# Fitting an antibody to a DUF433 protein

How can one binder satisfy both oily side chains and exposed charges? This site on a bacterial DUF433 domain-containing protein has hydrophobic helical surfaces beside arginine-bearing loops. Covering the former pays, but covering a charge without supplying a partner usually costs.

Target: MSRGVKTWQQTEALLAVMTRAEKAQLLQWVVRDLGDAFPGVESSPGVCGGEPCIVRTRIPVWLLVQARRLGASEADLLQAYPSLRAEDLANAWAYYRSHRREIERQIREHEEA

Starting antibody Fv: VH: DVQLQESGPSLVKPSQTLSLTCSVTGDSIALSVWSWIRKFPGNRLEYMGYVDDGERTGYNPSLKSRISITRDTSKNQYYLDLNSVTTEDTATYYCANDFIGYWGQGTLVTVSA VL: DIVLTQSPATLSVTPGNSVSLSCRASQSVIMFLHWYQQKSHESPRLLIKFRKQLESGIPSRFSGSGSGTDFTLSINSVETEDFGMYFCQQSLDGPSTFGGGTKLEIK

Predicted structure:
């Protein structure tokens, strides 16, 4: 069974007949189903202790936020982490805005340790 | 899990090019930042430079005219070339990754007439 | 270049006692300061990254503190396996630089 092709074809057909309200509801369900998935940020066991990190790197979101608090500019961050791109910072800030309690807890835990 | 291993000559004559290979197993060099560091007699460490996931390089200005760091993702190896060596380049050379959290065993290179 | 000055150059300690090793930067490195241990005939081993983050597999008796220009590596209750060289490294501004090291030796 070719799951990927049939699934996308069926999904496109459903989207074509859905109202805007139904699409908004589907978006909410997809977000819940994905769990902690987020563009440009992932949490993997064994990477950063499972903390949310910029994809392709081992740079945790909490660390970028903390560096900004301590006075680092975005230019400083891009210089200090050669693997970072400007879009990675944008994804980190978006993740922080939507996961504030998690990131604040991580900052506290690392500072109080 | 991740291992880095330096290889190359242990003896190089002055004015020649020192060429070293770092072979990486357990991770892909296509991602992240991969560095060369050397330790002189007397325990002084010098960061030489890096190559990243976009093939961008950053070199120590003291070496900029003489150093080249390249990679070959199909072999999972990256390379150091240091031109016009002198006896002052005698050192133990290390390859390293992830904010220098994974280090090779190091290879002693002696520059002598 | 950012110069990192480590002090003392040598620190003699009786096992069981606690010590603190200093690293001072010539200009602010914010939190981009890392600590390494190197024992004789071994490669450097990362202990602490970003001033305070303990690397996986490193004993909790090691800790880091400080920010900006002044940083400290602390070892609570030194064990015989802890003797060796300790280096700090800054990664904020290229080229990255290392301190001259502190030798921790048995008293």
């Amino acid at each position: 069974m070719s799951r990927g092709v049939k699934t996308w074809q069926q999904t496109e057909a459903l989207l074509a007949v859905m109202t805007r309200a139904e699409k908004a509801q589907l978006l909410q369900w997809v977000v819940r189903d994905l769990g902690d998935a987020f563009p440009g940020v992932e949490s993997s066991p064994g990477v950063c202790g499972g903390e949310p990190c910029i994809v392709r790197t081992r740079i945790p979101v909490w660390l970028l936020v903390q560096a900004r608090r301590l006075g680092a500019s975005e230019a400083d961050l891009l210089q200090a982490y050669p693997s970072l791109r400007a879009e990675d910072l944008a994804n980190a800030w978006a993740y922080y805005r939507s996961h504030r309690r998690e990131i604040e807890r991580q900052i506290r835990e690392h500072e109080e340790a | 899990d991740v291992q880095l291993q330096e290889s190359g000559p242990s003896l190089v004559k002055p004015s020649q090019t020192l060429s070293l290979t770092c072979s990486v197993t357990g991770d892909s060099i296509a991602l992240s930042v991969w560095s060369w560091i050397r330790k002189f007699p007397g325990n002084r460490l010098e960061y030489m430079g890096y190559v990243d996931d976009g093939e961008r390089t950053g070199y120590n200005p003291s070496l900029k005219s003489r150093i080249s760091i390249t990679r070959d993702t199909s072999k999972n190896q990256y390379y150091l070339d240091l031109n016009s060596v002198t006896t002052e380049d005698t050192a133990t050379y290390y390859c390293a990754n992830d904010f220098i959290g994974y280090w090779g065993q190091g290879t002693l290179v002696t520059v002598s007439a | 270049d950012i110069v990192l000055t480590q002090s003392p150059a040598t620190l003699s300690v009786t096992p069981g006692n606690s010590v603190s090793l200093s690293c001072r930067a010539s200009q602010s490195v914010i939190m981009f300061l890392h600590w390494y241990q190197q024992k004789s005939h071994e490669s450097p081993r990362l202990l602490i990254k970003f001033r305070k983050q303990l690397e996986s597999g490193i004993p909790s008796r090691f800790s880091g503190s400080g920010s900006g220009t002044d940083f400290t590596l602390s070892i609570n209750s030194v064990e015989t396996e802890d003797f060796g060289m300790y280096f700090c490294q800054q990664s904020l501004d290229g080229p990255s630089t290392f301190g001259g090291g502190t030798k921790l030796e048995i008293k």

H: and L: mark the binder's heavy and light chains, numbered sequentially rather than by an antibody scheme, and unprefixed residues belong to the target. All structures and binding changes here are computed, and none has been checked by experiment.

## The antibody's binding loops

The starting design is the current lead, and it has no reliable pose from which to read contacts. Does H:S32G, in CDR-H1, make it a worse binder? No, predicted binding is about the same. The glycine finds no lasting contact, and the edit is set aside.

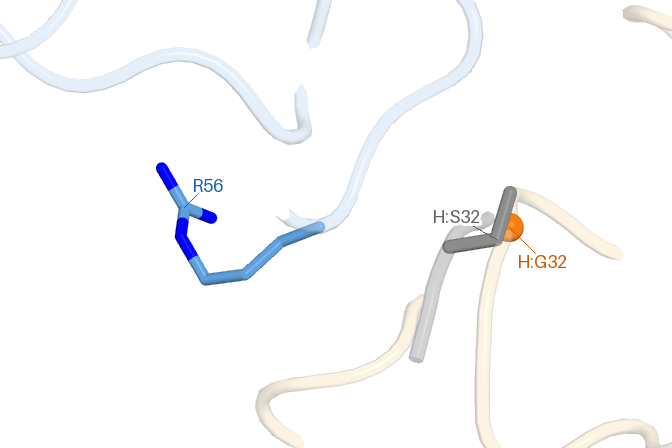
H:S32G near R56, with the old side chain gray, the new one orange and target residues blue. The close-ups each come from a single predicted structure, whose polar contacts are dashed; the description keeps to bonds found in a majority of the models.

Do H:Y50R in CDR-H2 and H:D98L in CDR-H3 together hurt? Yes, predicted binding suffers. With the pose still uncertain, contacts cannot say why.

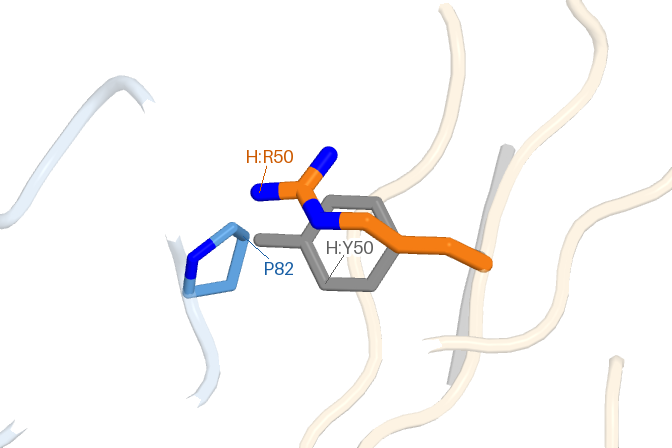
H:Y50R near P82.

Does L:M31H, in CDR-L1, gain or lose affinity? It is predicted to lose, again without a dependable pose to explain it.

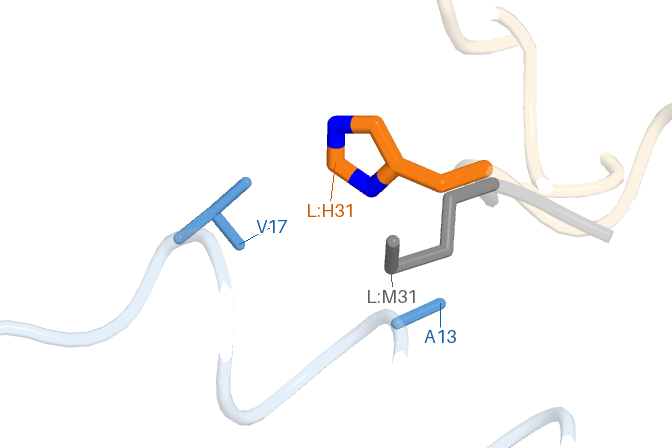
L:M31H near A13 and V17, with the old binder overlaid on the new pose.

Do H:V33P and the CDR-L3 edit L:S91T weaken binding? No, the prediction hardly changes. The pose remains unsettled, and the starting design stays.

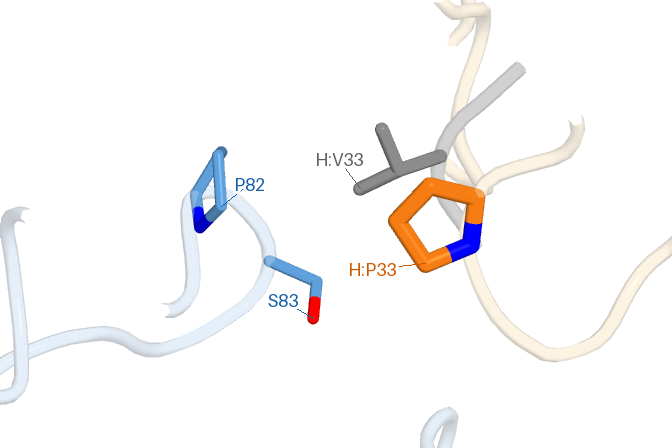
H:V33P near P82 and S83.

## The helical face and its edge

L:F50Y adds a hydroxyl to a CDR-L2 ring with no established contacts. Does it leave binding intact? Yes, and it improves predicted binding, making this mutant the current lead. A credible pose appears, with L:Y50 lying against L63 and Y81 and hydrogen-bonding to Y81. That bond probably helps fix the binder's orientation.

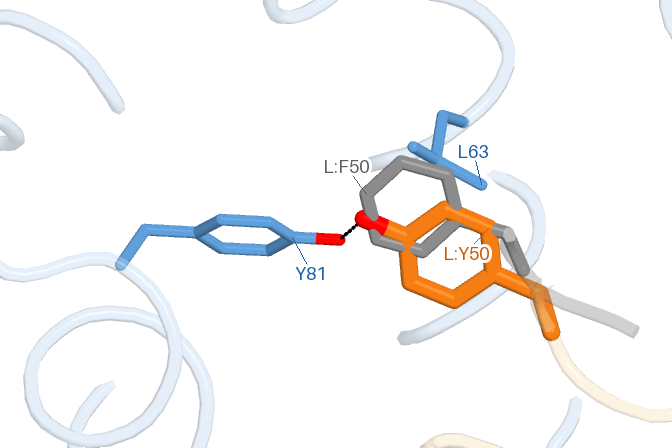
L:F50Y near L63 and Y81.

H:S32 makes a backbone-to-backbone hydrogen bond with R56, and H:F99 rests on Y81. Is the binder worse with H:S32D and H:F99Y? No, it is predicted to bind about equally, so neither edit is kept. The aspartate forms a salt bridge with R58 and the tyrosine lies on I59, perhaps just offsetting the contacts given up.

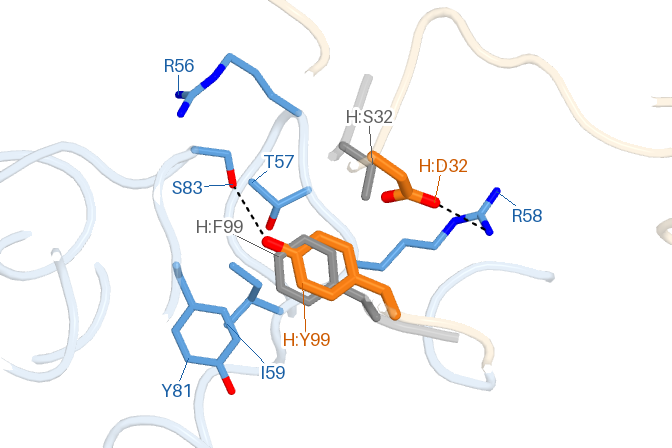
H:S32D and H:F99Y near R56, R58, I59 and Y81.

L:M31 now nestles against A67 and L70. Does L:M31H hurt in this setting? Yes, predicted binding falls sharply, and the pose becomes uncertain. A rigid, polar imidazole probably suits this oily patch less than flexible methionine does.

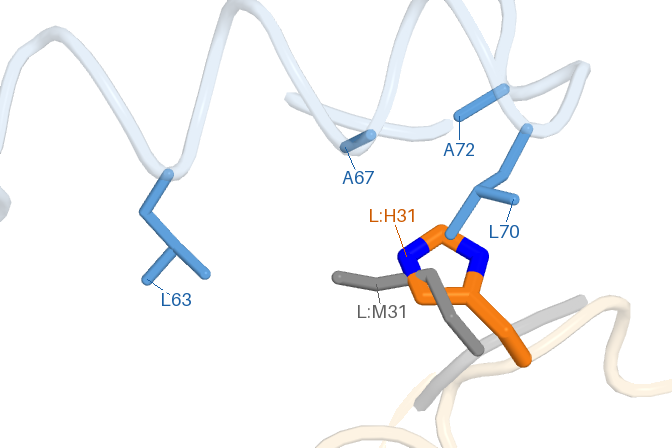
L:M31H near A67 and L70.

## The arginine loops and their surroundings

H:L31 leans on R56, while H:D53 forms salt bridges with R56 and R85. Do H:L31Y and H:D53Y gain or lose affinity? They are predicted to gain, and both enter the current lead. H:Y31 spans R56 and R58, while H:Y53 covers R56, T57 and S83 and hydrogen-bonds to the S83 backbone. Rings can lie flat along arginine, so broader packing may outweigh the lost bridges, though neither edit is tested alone.

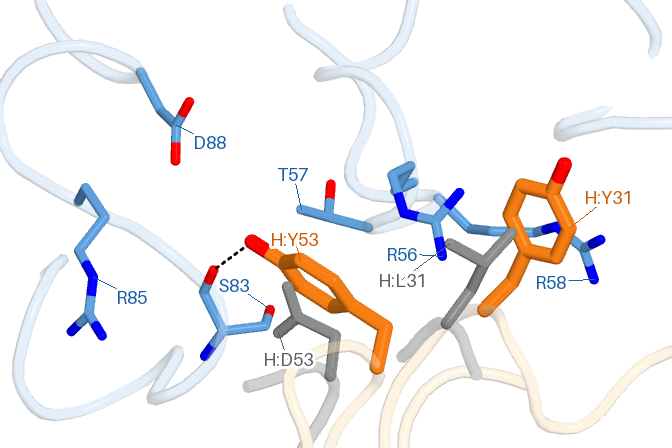
H:L31Y and H:D53Y near R56, T57, R58, S83 and R85.

H:D98 has no stable partner, H:F99 touches I59 and Y81, and L:Q53 contacts W62 and hydrogen-bonds to E111. Do H:D98E, H:F99L and L:Q53M weaken binding? No, they are predicted to strengthen it, and all three are kept. H:E98 still lacks a partner, H:L99 moves to R58, and L:M53 retains only W62. These contacts do not readily explain the gain.

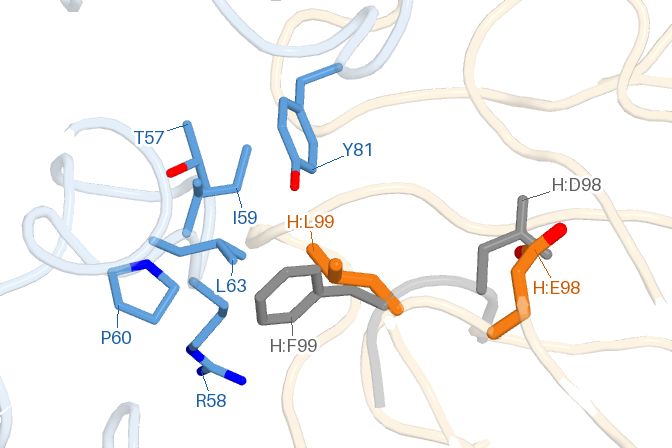
H:D98E and H:F99L near R58, I59 and Y81.

H:S32 holds the R56 backbone and touches R58, while L:F32 sits on A80 and Y81. Does binding survive H:S32F with L:F32I? It is predicted to be badly impaired, and no trustworthy pose remains. Crowding at the serine's position or loss of the light-chain ring could be responsible.

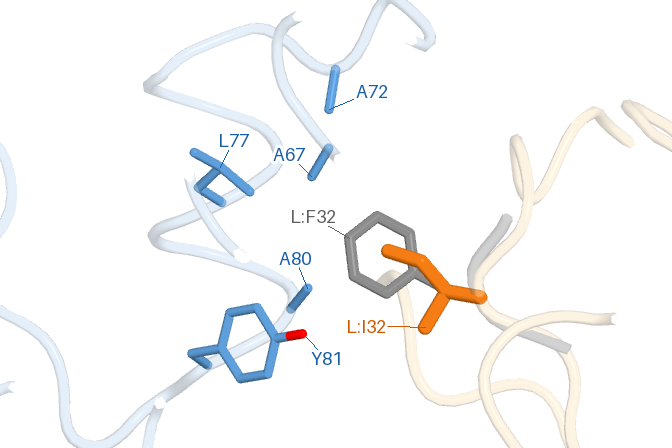
L:F32I near A80 and Y81, with the mutant overlaid on the earlier pose.

L:Y50 contacts L63 and bonds to Y81, whereas L:R51 only grazes L70. Is the binder worse with L:Y50F and L:R51A? Yes, far worse in the prediction, and the pose is again unresolved. The missing hydroxyl is a suspect, but this pair cannot isolate it.

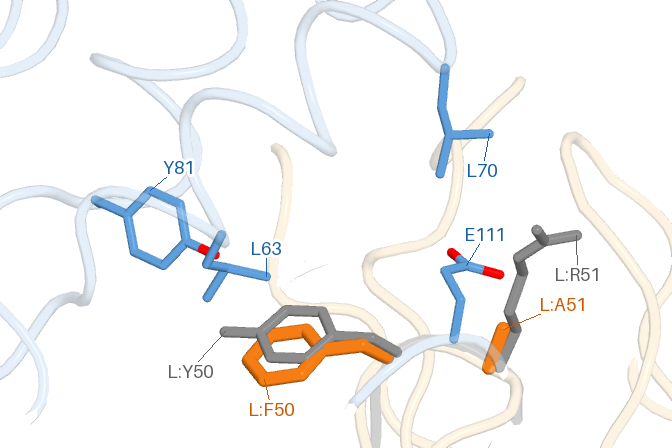
L:Y50F and L:R51A near L63, L70 and Y81.

H:G54, in CDR-H2, makes no persistent contact. Does H:G54D hurt? No, it is predicted to help, and it joins the current lead. The aspartate forms salt bridges with R56 and R85, probably restoring the charge pairing that H:D53 once supplied while leaving H:Y53 in place.

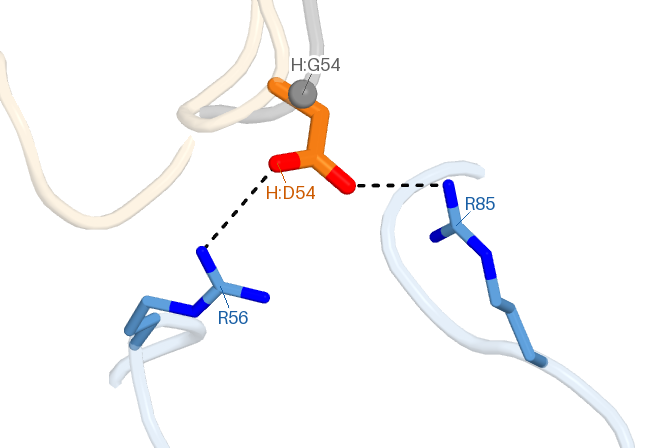
H:G54D near R56 and R85.

H:Y53 lies across R56, T57 and S83, with hydrogen bonds to R85 and the S83 backbone, and L:I30 touches A72 and D76. Do H:Y53R and L:I30V gain or lose affinity? They lose heavily in the prediction. The valine contacts L70 and A72. The arginine makes backbone hydrogen bonds and a salt bridge to D88, but brings positive charge close to R56, and H:Y31 and H:L99 slip off R58. Repulsion may contribute, despite new light-chain bonds to E111.

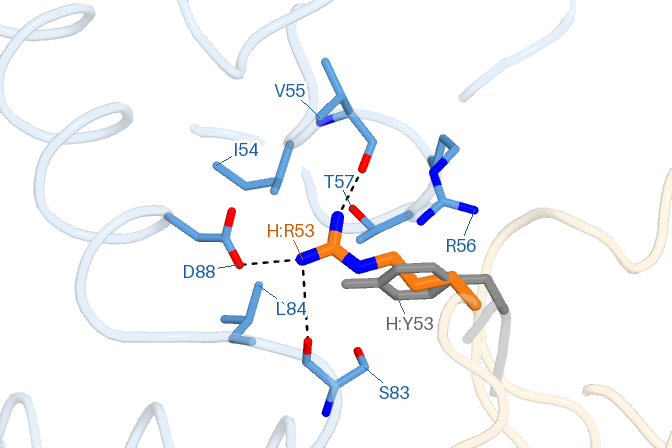
H:Y53R near R56, T57, S83 and D88.

## The surfaces on either side of Y81

H:S32 contacts R56 and R58, L:M31 covers A67 and L70, and L:L92 touches D76. Do H:S32G, L:M31H and L:L92Y weaken binding? Yes, it is predicted to be much weaker. The glycine keeps the backbone bond but loses R58, as does H:L99. The histidine still reaches A67 and L70, and the tyrosine adds hydrogen bonds to D76 and Q79. Histidine's earlier showing makes it a plausible cause, although the edits cannot be separated.

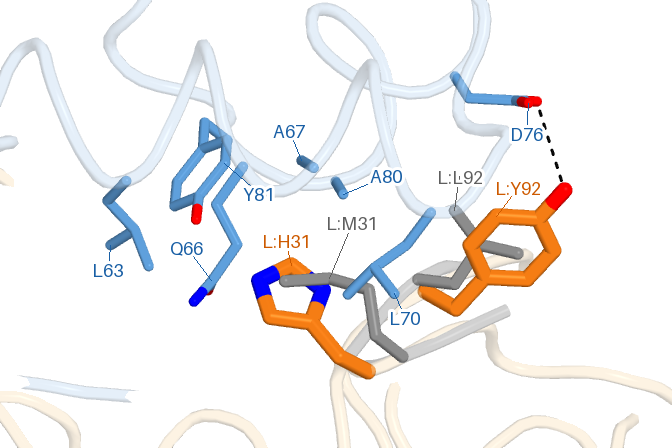
L:M31H and L:L92Y near A67, L70 and D76.

L:Y50 still rests on L63 and Y81, bonding to the latter. Does L:Y50F alone leave binding intact? No, predicted binding drops steeply. The ring retains both neighbors, but the hydrogen bond disappears, as do the H:D54 bridge to R56 and the H:L99 contact with R58. The hydroxyl seems to steady the whole interface.

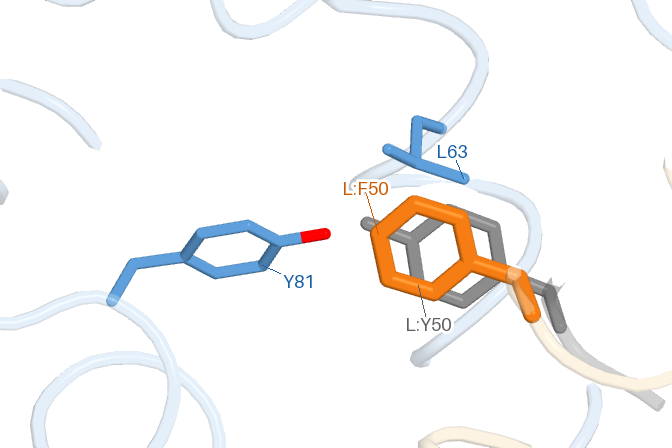
L:Y50F near L63 and Y81.

H:Y31 covers R56 and R58, H:D52 brushes S83, and L:R51 rests on L70. Is the binder worse with H:Y31E, H:D52T and L:R51Y? No, it is predicted to bind better, and this becomes the current lead. H:E31 keeps both arginine contacts and adds a salt bridge to R58, while the other two new residues touch the target only lightly. H:V33 settles onto P82 and S83, though H:Y53 loses T57 and its S83 bond, and H:D54 releases R56. The new charge pair may help, but the credit is shared.

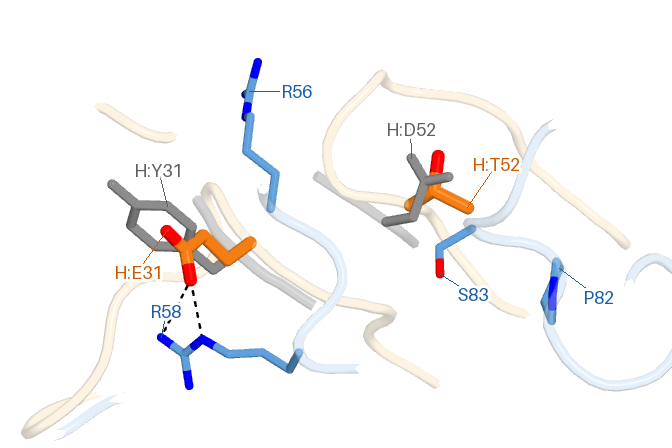
H:Y31E and H:D52T near R56, R58, P82 and S83.

Does L:Y50V, replacing the ring that meets L63 and bonds to Y81, hurt? Yes, predicted binding suffers greatly. Valine reaches L63 but not Y81, presumably because it is short and has no hydroxyl.

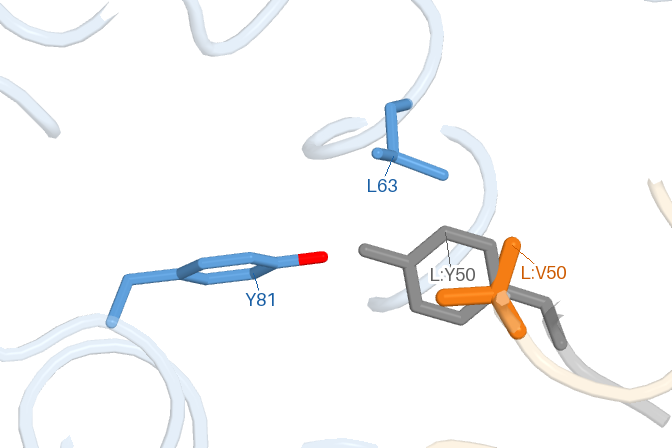
L:Y50V near L63 and Y81.

Alongside the L:Y50 bond to Y81, L:S91 skims A80 and L:L92 touches D76. Do L:Y50F, L:S91G and L:L92Y gain or lose affinity? A large loss is predicted. The glycine still skims A80, and L:Y92 again bonds to D76 and Q79, but the Y81 bond and two heavy-chain contacts with R58 vanish. The CDR-L3 gains apparently cannot replace the L:Y50 hydroxyl.

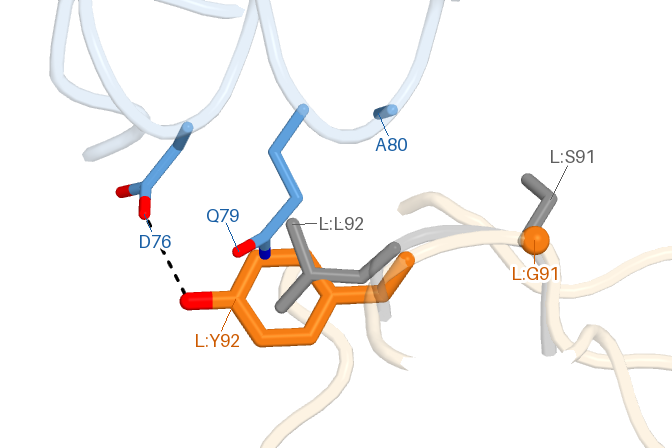
L:S91G and L:L92Y near D76, Q79 and A80.

## The whole interface

The best design is the mutant completed by H:Y31E, H:D52T and L:R51Y. It also retains L:F50Y, H:D53Y, H:D98E, H:F99L, L:Q53M and H:G54D. It has a confidently modelled interface and is predicted to bind far better than the start.

Final design: VH: DVQLQESGPSLVKPSQTLSLTCSVTGDSIAESVWSWIRKFPGNRLEYMGYVTYDERTGYNPSLKSRISITRDTSKNQYYLDLNSVTTEDTATYYCANELIGYWGQGTLVTVSA VL: DIVLTQSPATLSVTPGNSVSLSCRASQSVIMFLHWYQQKSHESPRLLIKYYKMLESGIPSRFSGSGSGTDFTLSINSVETEDFGMYFCQQSLDGPSTFGGGTKLEIK

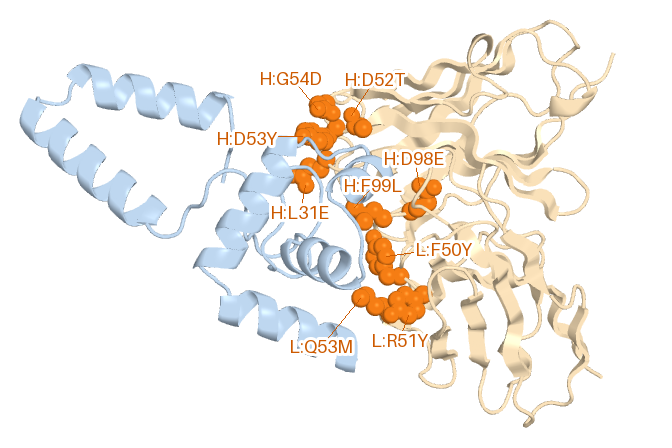
The final complex, with the target pale blue, the binder pale orange and side chains that differ from the start as orange spheres.

What does this target want? The predictions most clearly favor tyrosine at L:50, offering a ring to L63 and a hydroxyl to Y81. Around it they favor nonpolar side chains, with L:M31 on A67 and L70 and, on less direct evidence, L:F32 on A80 and Y81 and L:M53 on W62.

At the loops they favor acids combined with packing: H:D54 facing R85, H:D27 and H:E31 facing R58, and H:Y53 against R56 and S83. Small H:S32 holds the R56 backbone.

They argue against removing the L:50 hydroxyl or putting histidine at L:31. More tentatively, since these edits have companions, they disfavor positive charge at H:53, bulk at H:32 and loss of the ring at L:32.